The target was a helix-hairpin-helix domain-containing protein from Paraglaciecola.

Target sequence: MMNKYTVAFLFSLSSLLFLPSFLHAAPVKNEASQVKTVKVNINTAHLEELILLPGIGAKKAQSIIEYRTKNGKFKSLNELTEVKGIGSKMLQKLEGRIKLN

Starting nanobody, numbered sequentially along the chain: QVQLQESGGGLVQAGGSLRLSCAASGSTLPIYAAGWYRQAPGKQRELVAAIVDEGNIIYANSVKGRFTISRDNAANTVYLQMNSLKPEDTAVYYCNVIYLPPGGGLLVYWGQGTQVTVSS

A model of the two together, with the target as the first chain:
Amino acid sequence: MMNKYTVAFLFSLSSLLFLPSFLHAAPVKNEASQVKTVKVNINTAHLEELILLPGIGAKKAQSIIEYRTKNGKFKSLNELTEVKGIGSKMLQKLEGRIKLN
Amino acid sequence: QVQLQESGGGLVQAGGSLRLSCAASGSTLPIYAAGWYRQAPGKQRELVAAIVDEGNIIYANSVKGRFTISRDNAANTVYLQMNSLKPEDTAVYYCNVIYLPPGGGLLVYWGQGTQVTVSS
Repeated sequence: MMNKYTVAFLFSLSSLLFLPSFLHAAPVKNEASQVKTVKVNINTAHLEELILLPGIGAKKAQSIIEYRTKNGKFKSLNELTEVKGIGSKMLQKLEGRIKLN
Repeated sequence: QVQLQESGGGLVQAGGSLRLSCAASGSTLPIYAAGWYRQAPGKQRELVAAIVDEGNIIYANSVKGRFTISRDNAANTVYLQMNSLKPEDTAVYYCNVIYLPPGGGLLVYWGQGTQVTVSS
């Protein structure tokens, strides 16, 4: 015959049995998914990729696209200095952040 | 190590608003660029909005006038305010953060993604 104390004990035990599962199911992941070191391919990159280059805004990025459309793929990194608004100082800032292939 | 904490996603009715946040920690470099991408089931991931350096902002045409990207440099946090939401905006939204290391390249970090569901 169950009395009020037996019923109260059973409810308390049920609550205790759920706590470990609840805490185990609640971890929050804050980790970045991966690290990539990326260079921008100036022969294939779209506008939104080209503007990631330091000193390359929308105008210069469009000029890069126009140049390679008219003249073909860049054959050297120095050829970037043929693009309007890109001089040797800017090419130095781009060094190590761009590729042809 | 760099960690990105994305928040602000969820379920919302069409016409509603959500604000996504992406807080970056663990780098000594300032954020150079950040963006939000989204991927709907069966579709390729697409750029939604990006902010590059101090002034270059890009939006996908489908979100112009409805979405606003911004950042708080002191908090290392990037935001996407999404207004006038449509069922077509339903996707997993990924934060991306980019650093310029002195040795070259771009350091690119991705968040885990946050679900946005817009019901009719």

Every complex described here was modeled, and every binding outcome is a prediction from those models rather than a measurement.

The first variant carried L106F in the binder's CDR3, where leucine rested on target L52 and made a backbone hydrogen bond with target V38. The calculation favored the edit, and this variant became the parent, the design on which further edits were built. The binder shifted, and F106 kept the backbone bond while contacting target V40, L52, L53 and R97. The larger ring probably filled a mostly hydrophobic site that leucine had only partly occupied.

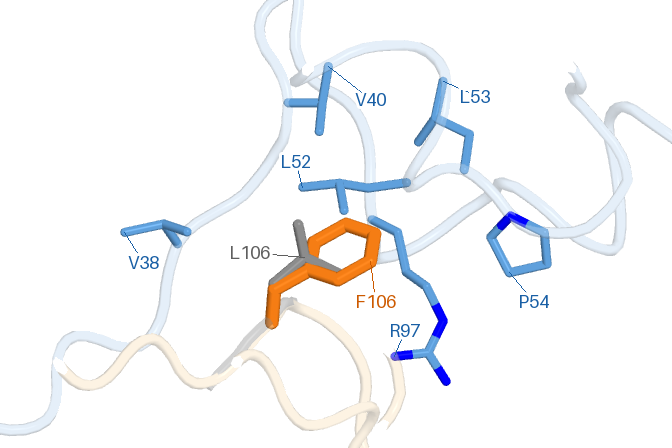
L106F, with the old side chain in gray, the new one in orange, and target V38, V40, L52, L53, P54 and R97 in blue. These views use one predicted model apiece and draw its polar contacts as dashes; the discussion ignores those that don't recur across predictions.

In CDR2, N56Y replaced an asparagine that hydrogen-bonded to the backbone of target A58. Predicted affinity was much lower, and N56 stayed. The tyrosine lay against target I51 in a shifted complex, while binder L47, V52 and I58 lost their respective contacts with target E48, I51 and L47. Accommodating the bulky ring may have pulled these neighbors off the target helix.

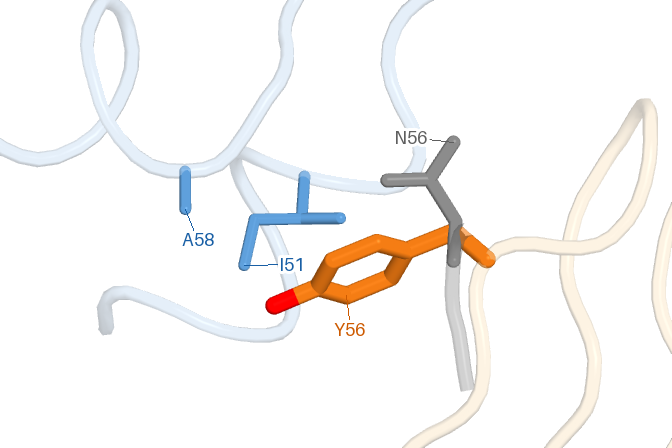
N56Y beside target I51 and A58, with the old binder superimposed on the new pose.

P101R altered a CDR3 proline whose backbone accepted a hydrogen bond from target R97. The calculation strongly disfavored this variant, and it was dropped. No reliable binding arrangement emerged. Proline restricts the backbone and may have held the loop in shape, while a positive charge near R97 could have added a further penalty.

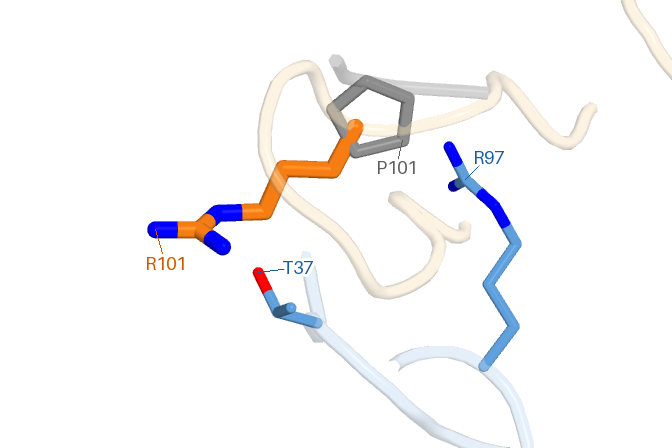
P101R near target T37 and R97, with the variant placed on the parent's pose.

Farther along CDR3, L107D put an acid in place of a leucine that leaned on target T37. The edit was predicted to be harmless but offered no gain, so the parent kept leucine. D107 hydrogen-bonded to T37 and touched target V35, suggesting that a polar contact could stand in for nonpolar packing here.

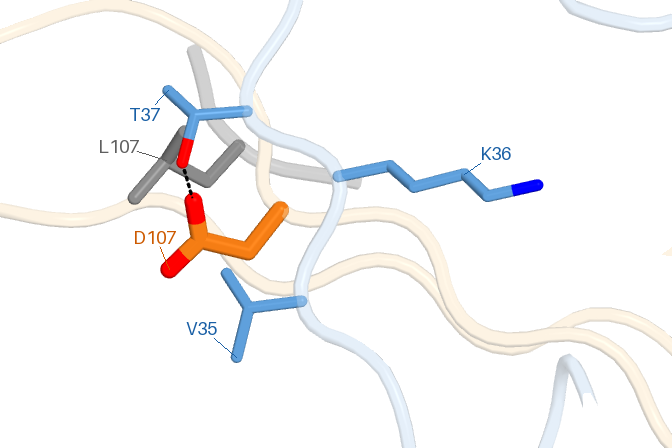
L107D alongside target V35, K36 and T37.

F106Y added a hydroxyl to the binder ring that sat among target V40, L52, L53 and R97. Predicted affinity fell, and phenylalanine was retained. Y106 gained a hydrogen bond to the L52 backbone and packed against target V38, but no longer against L53. Binder Y37 reached target L23, whereas binder L100 left target P54 and binder P101 lost its bond to R97. Making room for the hydroxyl apparently cost the surrounding loop more than the new bond returned.

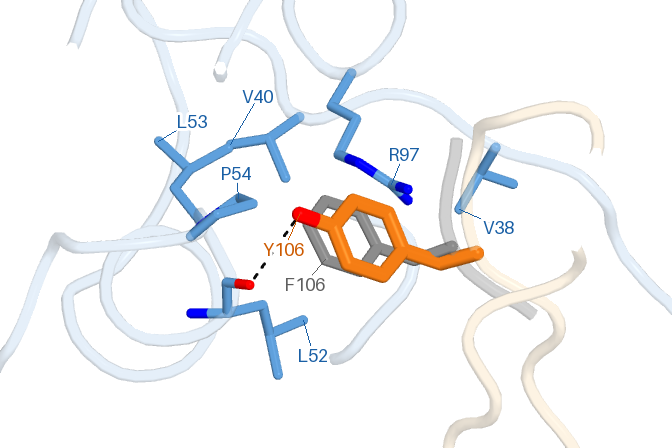
F106Y among target V38, V40, L52, L53, P54 and R97.

The next variant combined P101L, G105P and L107Y in CDR3. In the parent, the backbones of P101 and G105 bonded to target R97, G105 also paired with the backbone of target G96, and L107 touched target T37. The combination was predicted to be harmful and was set aside. L101 kept its bond and Y107 contacted target V35 and T37, but P105 lost both bonds and rested on T37. Binder L100 also left target P54, although the framework gained contacts with target L23, A25 and P27. Proline has no backbone NH to donate, making G105P a plausible cause, but it was not tested alone.

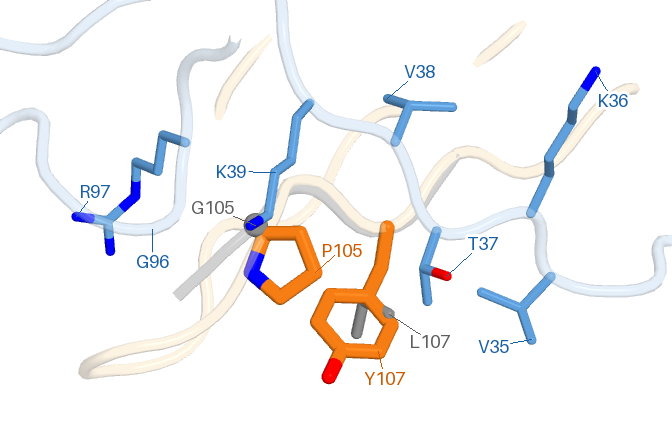
G105P and L107Y near target V35, T37, G96 and R97, with the old binder overlaid on the new pose.

I58R, G104E and F106W were made together. In CDR2, I58 lay across target L47, E48 and I51; in CDR3, G104 grazed target T37, G96 and R97, and F106 occupied the site around target V40 and L53. Predicted affinity dropped sharply, and none of the edits was kept. The binder could not be placed with confidence. A charge at a packing position, lost glycine flexibility or an oversized ring could each have contributed.

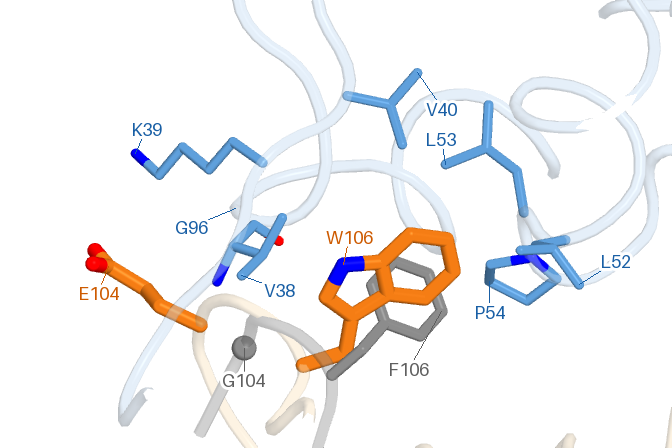
F106W and G104E with target V38, K39, V40, L52, L53, P54 and G96.

Y109F removed the hydroxyl from a CDR3 tyrosine that had no consistent target contact in the parent. The calculation neither favored nor disfavored it, and tyrosine remained. F109 touched target V35, but neither that contact nor the hydroxyl seemed to matter much.

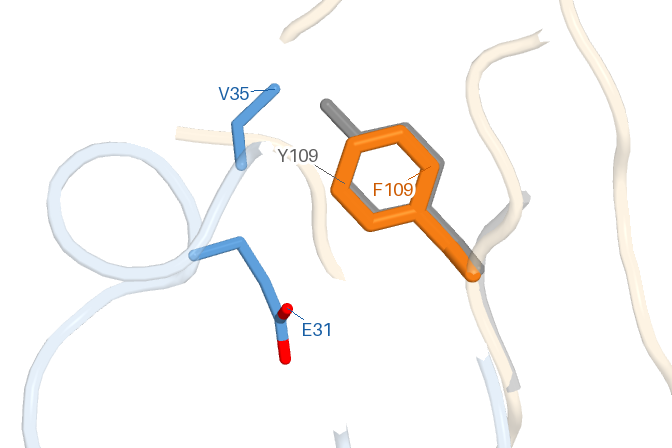
Y109F near target E31 and V35, with the old binder aligned to the new pose.

At the base of CDR3, I98G removed a side chain that pressed against target L52. This was predicted to be very harmful, and the parent was unchanged. The model gave no dependable complex. Glycine probably left a gap beside L52 and may also have loosened the foot of the loop.

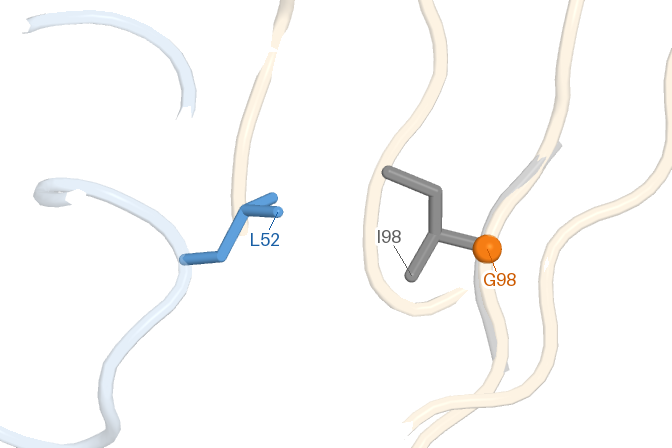
I98G opposite target L52, with the variant set on the parent's pose.

P101E returned to the binder proline whose backbone bonded to target R97, this time introducing a negative charge. The variant was disfavored by the calculation and discarded. E101 touched and hydrogen-bonded to target T37 instead of R97. Binder L100 lost target P54, while the framework picked up target L23 and A26. Since both charges fared poorly at position 101, the loss of proline's shape was a likelier common cause than charge.

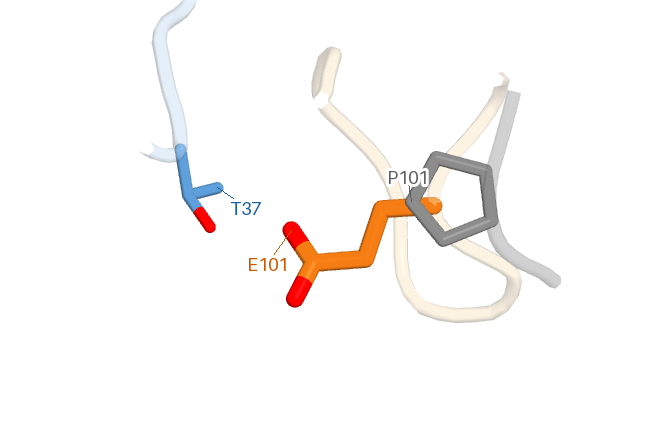
P101E beside target T37, with the old binder superimposed on the new pose.

V108W enlarged a CDR3 valine that only brushed target K36 and V38. Predicted affinity was essentially unchanged, and the edit was not adopted. W108 formed a backbone hydrogen bond with target V35 and contacted target V38, E49 and L52. The added contacts brought no evident benefit, perhaps because fitting the large ring carried a cost of its own.

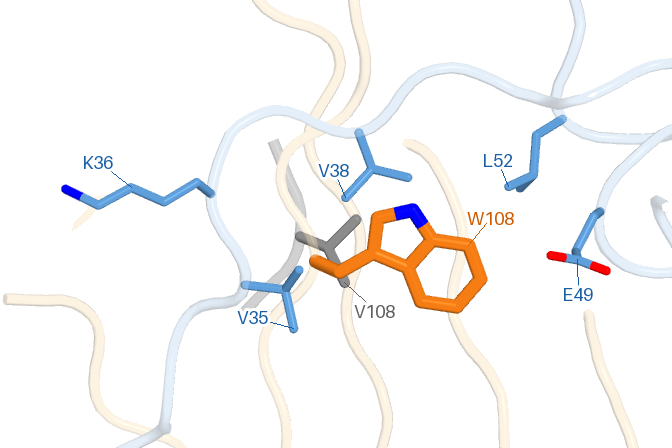
V108W with target V35, K36, V38, E49 and L52.

N56K placed a long, charged side chain where the CDR2 asparagine bonded to the backbone of target A58. The edit was predicted to be harmful and was left behind. As the binder shifted, K56 lay against target I51 and hydrogen-bonded to the backbones of target I51, L53 and I56. Binder Y109 gained target Q34, and binder I58 lost target L47. As with tyrosine, a large residue here may have forced a less suitable seating, which the new bonds did not repay.

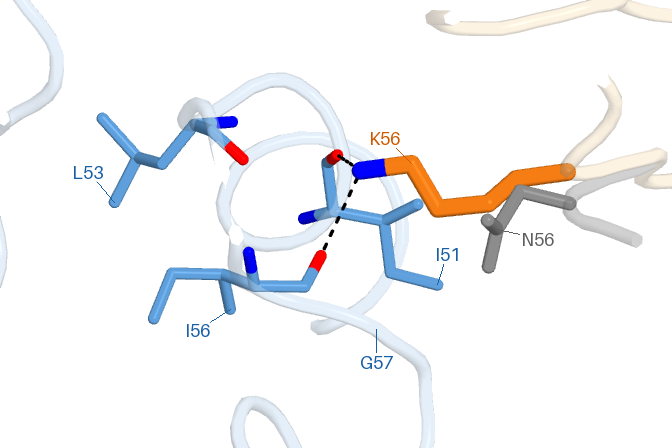
N56K near target I51, L53, I56 and G57, with the old binder overlaid on the new pose.

V108I added a single carbon to the binder valine that skimmed target K36 and V38. Predicted affinity was lower, so valine stayed. The binder moved, with I108 making a backbone bond to K36 and resting against V38. These contacts did not explain the loss, and size alone could not, since tryptophan had been tolerated.

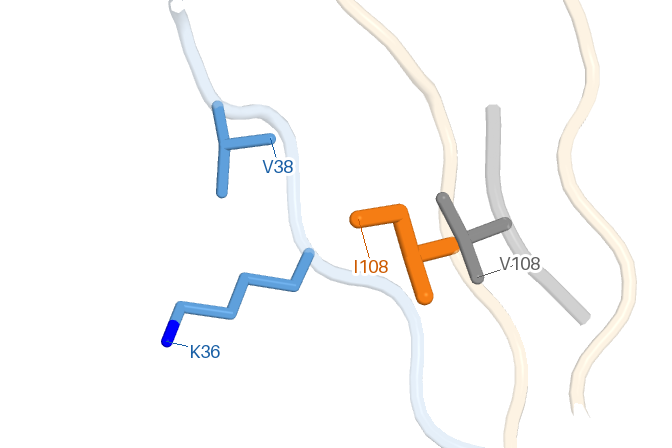
V108I next to target K36 and V38.

Y32W, N56T and I98V changed one residue in each CDR. Binder Y32 and I98 both contacted target L52, Y32 also hydrogen-bonded to its backbone, and N56 bonded to the backbone of target A58. The calculation favored the combination, which became the new parent. W32 kept the bond to L52 and now lay against target P54, T56 met target I51, and V98 still touched L52. Framework R45 gained target P27, while binder I58 lost target L47. Tryptophan offers both a hydrogen bond donor and a broad face suited to proline, and the two compact residues probably packed without crowding. No edit could be credited individually.

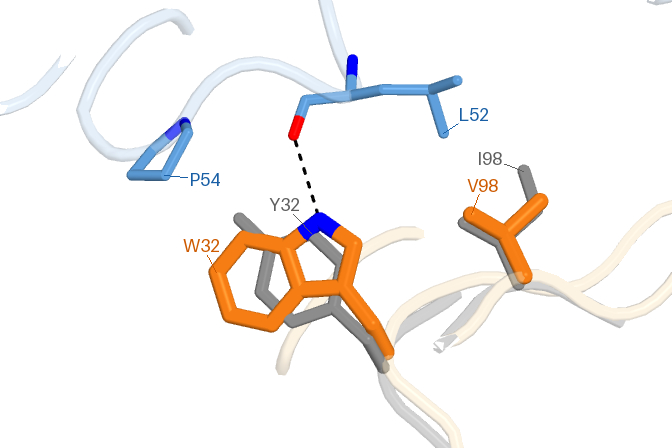
Y32W and I98V with target L52 and P54, the old binder aligned to the new pose.

On this parent, L100F replaced a CDR3 leucine that contacted target P54 and R97. The edit was predicted to be helpful and was carried forward. F100 had the same partners, so the gain presumably came from a better fit: a flat aromatic ring can lie closely against both a proline ring and an arginine side chain.

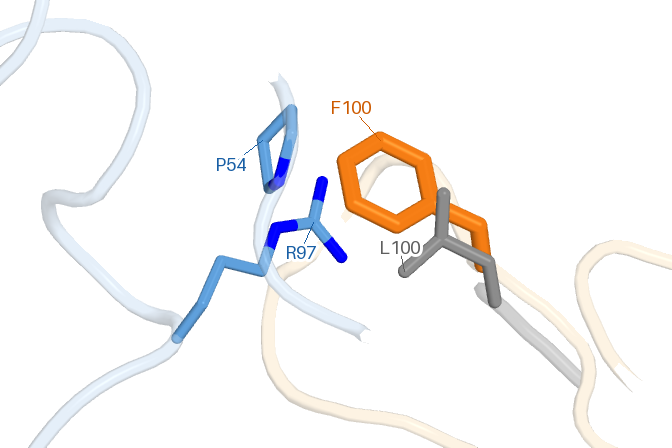
L100F with target P54 and R97.

V52P in CDR2 was combined with G104A and Y109K in CDR3. Binder V52 rested on target I51, G104 lightly touched target T37, G96 and R97, and Y109 now contacted target V35. The calculation strongly disfavored the set, and the parent stood. No trustworthy placement was found. Proline may have distorted the CDR2 strand, or alanine strained a turn suited to glycine, but neither effect could be separated from that of the lysine.

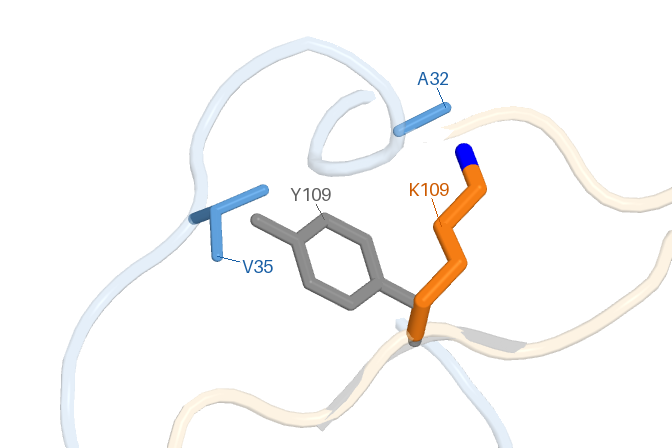
Y109K near target A32 and V35, with the variant placed on the parent's pose.

Another variant joined I58K, P101L and G105R. In the parent's model for this comparison, binder I58 contacted target L47, E48 and I51, the P101 and G105 backbones bonded to target R97, and G105 also bonded to target G96. Predicted affinity was far lower, and the edits were rejected. The modeled complex was too uncertain to show new contacts. Lysine may have spoiled packing on the helix while the other edits reshaped CDR3, though their shares were unknown.

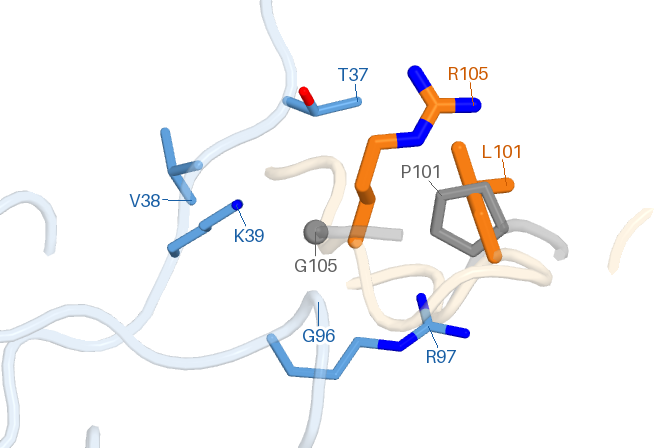
G105R and P101L near target T37, V38, K39, G96 and R97, with the variant set on the parent's pose.

The best design overall carried Y32W, N56T, I98V, L100F and L106F. Its predicted affinity was far higher than that of the starting nanobody, and its interface was modeled with confidence.

Final sequence: QVQLQESGGGLVQAGGSLRLSCAASGSTLPIWAAGWYRQAPGKQRELVAAIVDEGTIIYANSVKGRFTISRDNAANTVYLQMNSLKPEDTAVYYCNVVYFPPGGGFLVYWGQGTQVTVSS

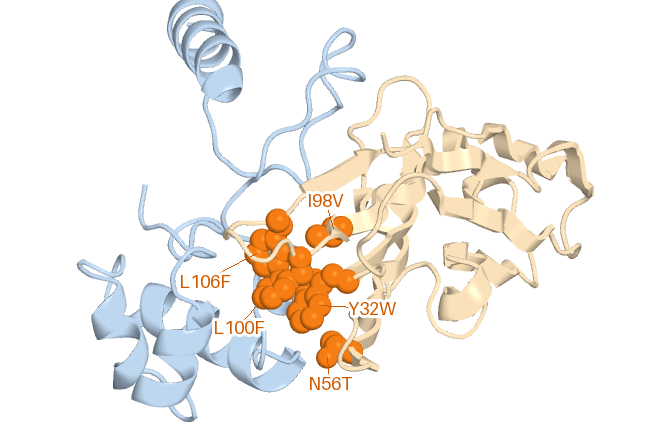
The final complex, with the target in pale blue, the binder in pale orange, and side chains that differ from the start as orange spheres.

Taken together, the predictions favored a binder that covered the largely nonpolar target surface from I51 to P54, along with V40 and R97. Phenylalanine suited binder positions 100 and 106. Tryptophan at 32, threonine at 56 and valine at 98 were favored as a group, and nonpolar binder V52 and I58 stayed against the target helix. CDR3 also supplied backbone hydrogen bonds to target V38, G96 and R97, apparently supported by proline at 101 and glycine at 105. Binder positions 107 to 109 tolerated some changes without gain, although isoleucine at 108 was disfavored.

The predictions argued against a hydroxyl on the ring at binder position 106, large side chains at 56, removal of the side chain at 98, and charged replacements for P101. Positive charges at 58, proline at 52 and replacement of G104 or G105 appeared only in disfavored combinations, so the evidence against each was weaker. Overall, the calculation favored well-fitted nonpolar and aromatic side chains on an undisturbed CDR3 over the addition of hydrogen bonds.